A minibinder against a Gemmatimonas lipoprotein

The target was a lipoprotein from Gemmatimonas, or possibly one domain of it.

Target sequence: MPHHTTRFLTRCIVAVVGLLSSGCRDATPTMLEPEASRTASTPANCDQVRVETTATLGTIEYAPGQFTVGALPFPATVGGVSGVLGSIVTGLDPSGKTAQGAQHLTLIHFFASEQGGFTTMDRAVCAPAGKDAGTCRVNDVLTVVSGTGVFAGAKGSFRNHGIIDFNTNSLSVSLQGRICHPSL

Starting binder sequence: SSLKIKMVFKIMAILARAMDLDLITAVMEGYAEGKSLKDILEELKELAKGTDSEEIVDEIEKMFEEEEEEEE

Predicted structure:
Amino acid sequence: MPHHTTRFLTRCIVAVVGLLSSGCRDATPTMLEPEASRTASTPANCDQVRVETTATLGTIEYAPGQFTVGALPFPATVGGVSGVLGSIVTGLDPSGKTAQGAQHLTLIHFFASEQGGFTTMDRAVCAPAGKDAGTCRVNDVLTVVSGTGVFAGAKGSFRNHGIIDFNTNSLSVSLQGRICHPSL
Amino acid sequence: SSLKIKMVFKIMAILARAMDLDLITAVMEGYAEGKSLKDILEELKELAKGTDSEEIVDEIEKMFEEEEEEEE
């Protein structure tokens, strides 16, 4: 029963996400990406992830007059494990849109199966796709932040690219990247 | 089943906006295991008991009581 860690992890993750939003220090003092993380050897338990799908966009009123969107869960295989994958927008840029009309977003993605699952924290851009009203080109960077079962301790990152069509409530996306499990 | 996935997605949206990743994981694992919505909610309530998330889970349960009355 993972009861004791719920409050603690939730508070830590929220604080870390806030600090990551301020992630200017990622651009400067950590450019010494030392091969040290790789001197622990290339993880032997890394799986390539390629998920190409058309999914349904769901719109959810999560509080009176407050809406969000995400990909309704759809079947997917990740690292040889069959389960469901979905997403939820968790935030918008405080100013809304850029001068070019692109919307910056934060999201989570989640993968769940009987064998375990994982969650990511995402930063994405949804930019107008040409002249088509109600469509955007999404570019999303996902970072694994938690995992359970066969994904316990997993690390990884993904990129998700594609088109969201609000006229048809559909997404056509390609998710690609790597998920690595703790080595032996 | 269509109603079940809609309700699961709504629970997930509420929990995601609150950034409660442990409860999100519990919902998705219960869903993947084929648990009923009622069983998923009971597990959420137990996990949230005595935590900052207790009130959110109580609100989710109240929402589901309103959704559970059957249209006959």

All structures and binding outcomes described here were predicted by computation, and none was measured.

Step 1. M28L against the starting design: the predicted advantage went to the variant. In the binder's second helix, M28 had rested on the target's F110 and A112. Leucine kept A112 and exchanged F110 for F118. Its branched, less flexible side chain may have fitted this nonpolar patch of strand better. The variant became the incumbent, the best design so far and the basis for the next replacement.

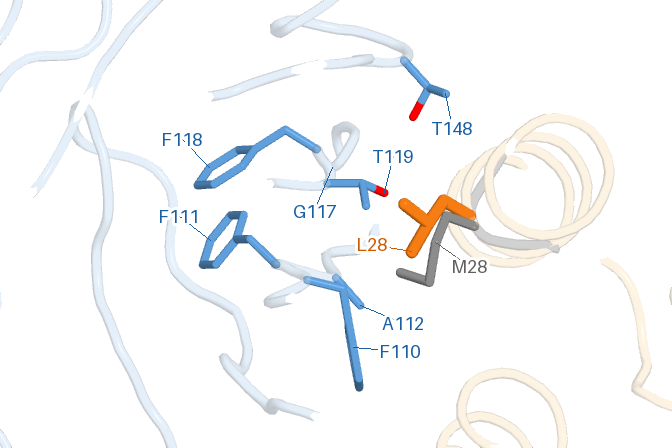
M28L near the target's F110, A112 and F118, with the old side chain gray, the new one orange and target residues blue. Throughout, dashed lines are the polar contacts of just the one model drawn; the discussion ignores those that don't recur across predictions.

Step 2. The bottom line on F9R was far poorer predicted binding. F9, in the binder's first helix, had lain against the target's I60, L72, P73, I88 and F110. With arginine, the model could not place the binder reliably. The likely cause was a charge introduced among hydrophobic side chains that could not compensate it for lost water. F9 was retained.

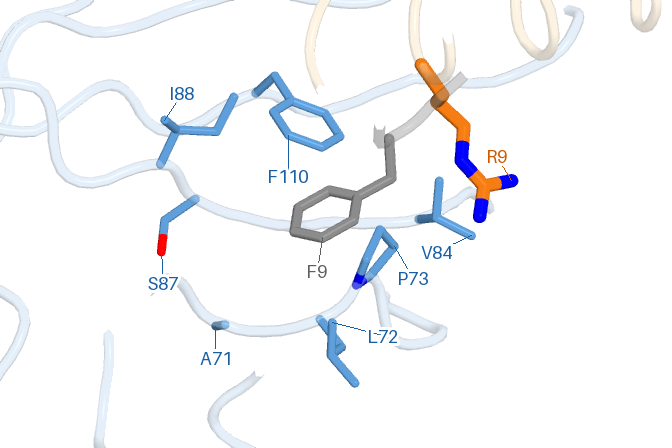
F9R near the target's L72, P73, I88 and F110.

Step 3. For F9D, M12I, Y31T and A32P together, the model indicated severely impaired binding. In the incumbent, F9 had occupied its hydrophobic patch and neighboring M12 had touched the target's F110. In the second helix, Y31 had met the target's A112 and S113, and A32 its E114. No dependable binding arrangement emerged for the variant. Aspartate again put a charge at position 9, and proline could have disrupted the helix, but the effects could not be separated. All were discarded.

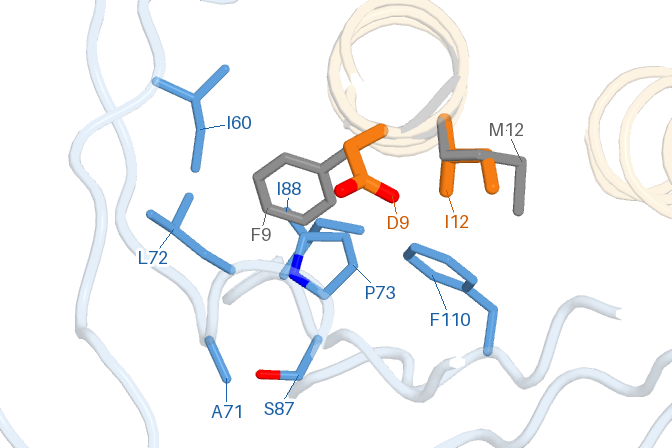
F9D and M12I, overlaid on the earlier design's pose, near the target's I60, L72, I88 and F110.

Step 4. With A16R, predicted binding weakened sharply. The small methyl group of A16, in the first helix, had sat against the target's I88 and I108. The variant's position on the target was uncertain, probably because a long, charged side chain could not be accommodated where the helix lay close to nonpolar strands. Alanine stayed.

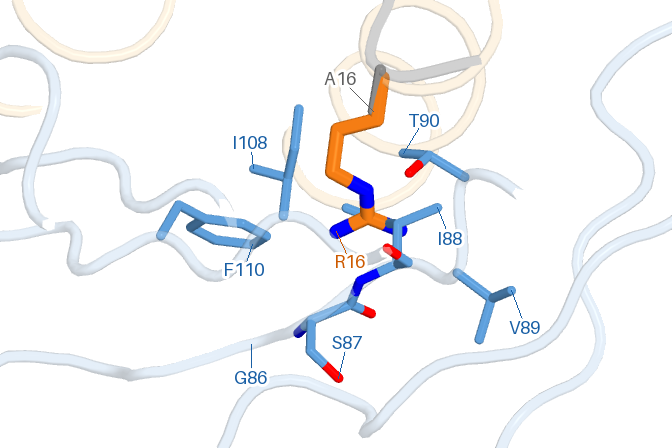
A16R, overlaid on the earlier design's pose, near the target's I88, I108 and F110.

Step 5. E59W seemed to help binding in the prediction. E59, in the binder's fourth helix, had made no lasting contact, whereas tryptophan lay against the target's Y62, A63 and P64, where a strand gives way to a loop. Broad aromatic rings stack well on tyrosine and proline, so the gain plausibly came from this extension of the interface. W59 joined the incumbent.

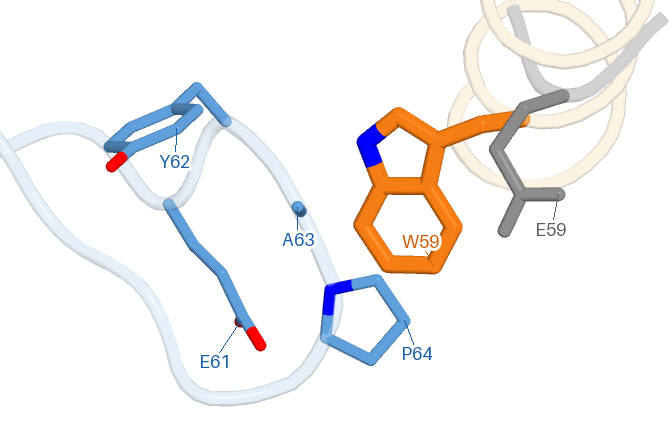
E59W beside the target's E61, Y62, A63 and P64.

Step 6. K10F against the incumbent: the prediction was a tie. K10, in the first helix, had only grazed the target's I60, and phenylalanine made fuller contact with it. Although the pairing was chemically reasonable, the added contact brought no evident benefit, and lysine was kept.

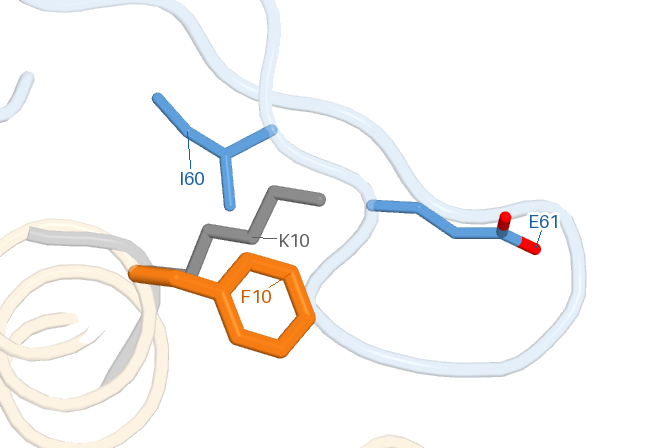
K10F beside the target's I60 and E61.

Step 7. The bottom line on A13S was improved predicted binding. A13, in the first helix, had touched the target's I60 and I88, while serine at this stage touched only I88. The binder also shifted, so that its F9 left the target's I60, A71 and L72 for the strand formed by V84, L85 and G86. Serine's own contacts did not explain the gain, which may have come from this reseating of the aromatic ring. S13 was carried forward.

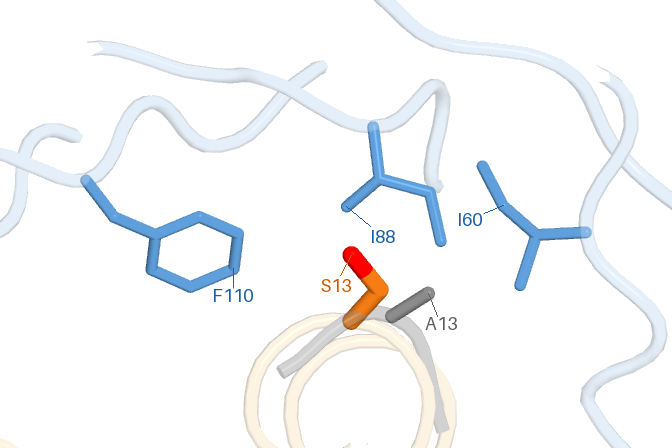
A13S near the target's I60, I88 and F110.

Step 8. For I5R, K6M, E29L and A32G together, the model indicated greatly impaired binding. The binder sat differently on the target. In the first helix, position 5 left the target's V84 for L72 and P73, with arginine hydrogen bonding to the P73 backbone. Position 6, previously just brushing P73, met I60 and L72. In the second helix, position 29 moved from the target's T148 to S113, and position 32 lost E114 and only skimmed V84. The new contacts apparently did not compensate for the old arrangement, though no single replacement could be blamed. The incumbent stood.

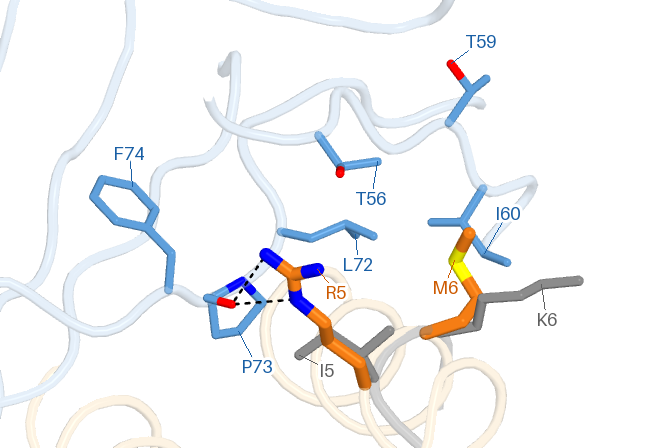
I5R and K6M, with the old binder overlaid on the new pose, near the target's I60, L72 and P73.

Step 9. With S1L, predicted binding held steady. The binder's terminal serine had had no consistent partner, while leucine reached the target's P73, P75 and V84. A chain end is often mobile, which may be why these nonpolar contacts added so little. The replacement was not kept.

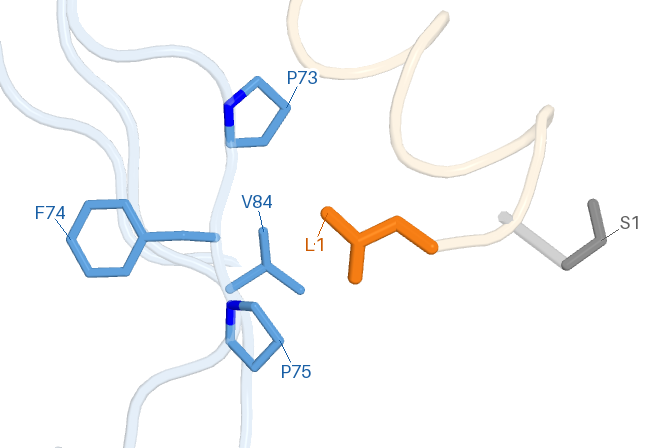
S1L, with the old binder overlaid on the new pose, near the target's P73, P75 and V84.

Step 10. I5T, R17V, A18H and M63K together seemed to help predicted binding. In the first helix, threonine preserved the contact of position 5 with the target's V84. R17 had hydrogen bonded to the target's Y62 and rested against Y62, T68 and T90, whereas valine kept only the packing on Y62. H18 lightly touched the same tyrosine, which alanine had not steadily reached. In the fourth helix, K63 formed a salt bridge with the target's E61, where methionine had lacked a partner. That charge pair was a plausible contributor, but no replacement was tested alone. All entered the incumbent, so the arginine's hydrogen bond was dispensable in this combination.

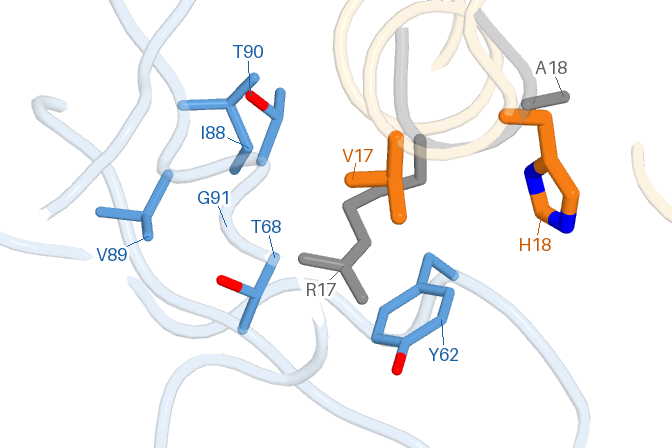
R17V and A18H near the target's Y62, T68 and T90.

Step 11. S1L, K4H, M19G and W59Y against the incumbent: the prediction was a tie. L1 again reached the target's P73, P75 and V84, and position 4 remained unengaged. Glycine in the loop after the first helix gave up the contact of M19 with the target's M121. Y59 covered the target's Y62, A63 and P64, as tryptophan had, and hydrogen bonded to the backbone of its E61. Either aromatic ring therefore appeared serviceable, although gains and losses might have cancelled. None was adopted.

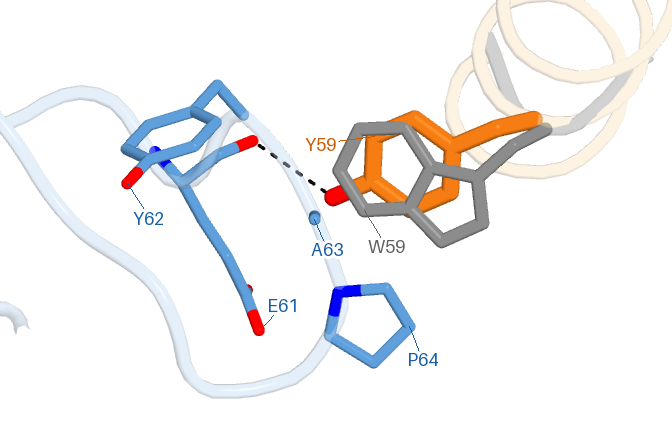
W59Y beside the target's E61, Y62, A63 and P64.

Step 12. The bottom line on E61T was essentially unaffected predicted binding. This was the binder's own E61, in the fourth helix, and neither glutamate nor threonine there held any contact with the target. The incumbent was unchanged.

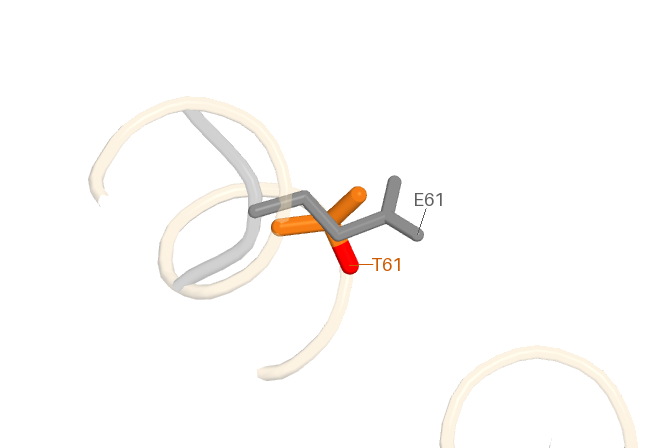
E61T, with the old binder overlaid on the new pose and no target residue close enough to be drawn.

Step 13. For Y31L, the model indicated impaired binding. Y31, in the second helix, had lain across the target's A112 and S113. Leucine lost S113 and scarcely reached A112. The longer, flatter tyrosine presumably covered these small strand residues in a way that hydrophobicity alone could not replace, and it was retained.

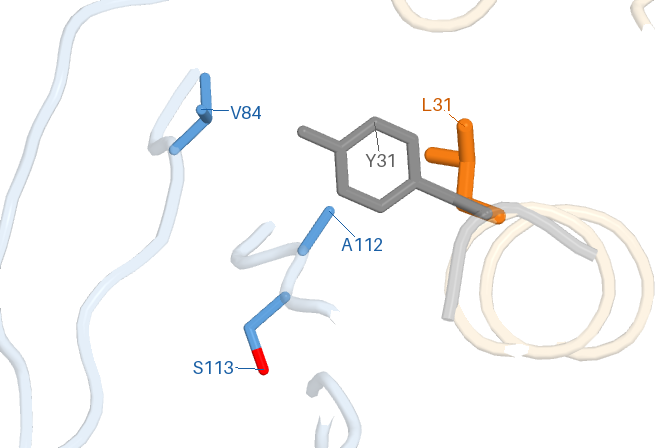
Y31L near the target's V84, A112 and S113.

Step 14. With I56L, predicted binding held steady. Both isomers, in the fourth helix, made only glancing contact with the target's Y62, so moving the branch point changed little. Isoleucine remained.

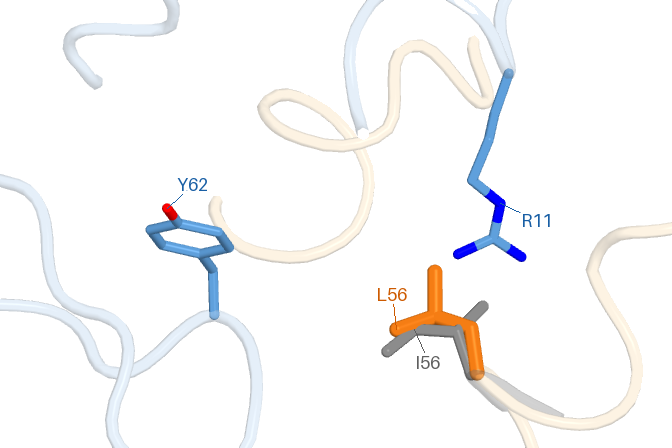
I56L, with the old binder overlaid on the new pose, near the target's R11 and Y62.

Step 15. F9V, K10G, S13N and M19I together seemed to hurt predicted binding badly. Valine at position 9 kept the target's P73 and F110 but lost V84, L85, G86 and A112. G10 gave up a faint contact with the target's I60. S13 had by now touched both I60 and I88 of the target, and the larger asparagine also met F110. Position 19 moved from the target's M121 to T90. Elsewhere, the binder's A16 and I24 lost the target's F110, while its V17, L21 and I56 gained I88, V145 and A63, respectively. Loss of the aromatic ring was a likely contributor, though a helix loosened by glycine or crowded by asparagine could also have mattered. The variant was rejected.

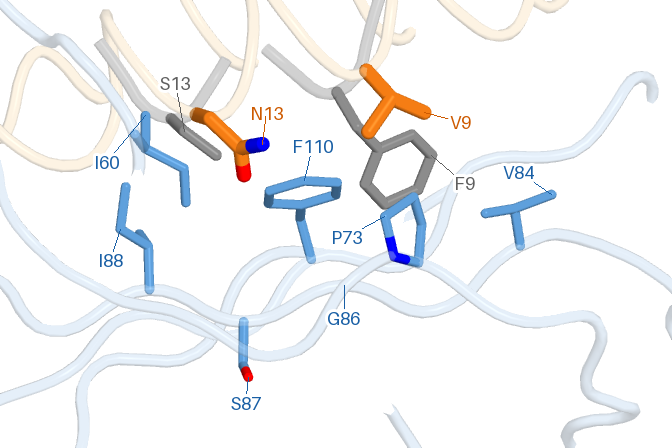
F9V and S13N near the target's I60, P73, V84, G86, I88 and F110.

The best design overall was the incumbent from step 10, carrying I5T, A13S, R17V, A18H, M28L, E59W and M63K. It was predicted to bind far better than the starting design, with a confidently modelled interface.

Final binder sequence: SSLKTKMVFKIMSILAVHMDLDLITAVLEGYAEGKSLKDILEELKELAKGTDSEEIVDWIEKKFEEEEEEEE

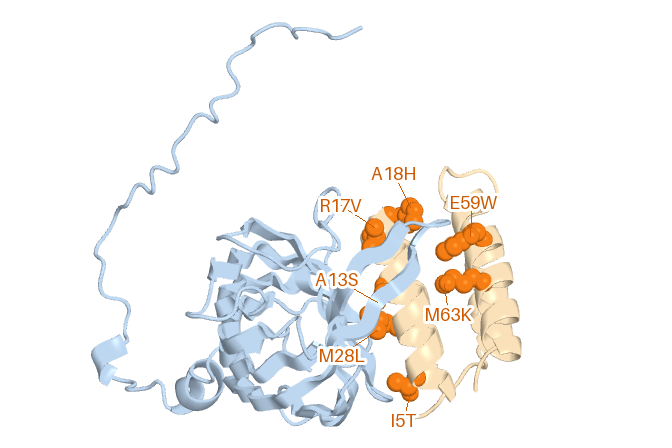
The whole final complex, with the target pale blue, the binder pale orange and the side chains that differ from the start shown as orange spheres.

The predictions favored a binder that covered the target's largely nonpolar strands around F110. In the first helix, they favored phenylalanine at position 9, spanning the target's P73, V84 to G86, F110 and A112, with M12 also on F110 and small residues at 13 and 16 near I88 and I108. In the second helix, they preferred leucine at 28 against the target's A112 and F118, and tyrosine at 31 over A112 and S113. In the fourth, they favored an aromatic ring at 59 along the target's Y62 to P64. Lysine at 63, opposite the target's E61, belonged to a favorable combination but was never tested alone.

The predictions disfavored charge at binder position 9, arginine at 16 and leucine at 31, and every variant lacking F9 fared far worse. Extra hydrophobic contact at positions 1 and 10 brought no predicted gain, so where a contact was made appeared to matter more than simply adding one.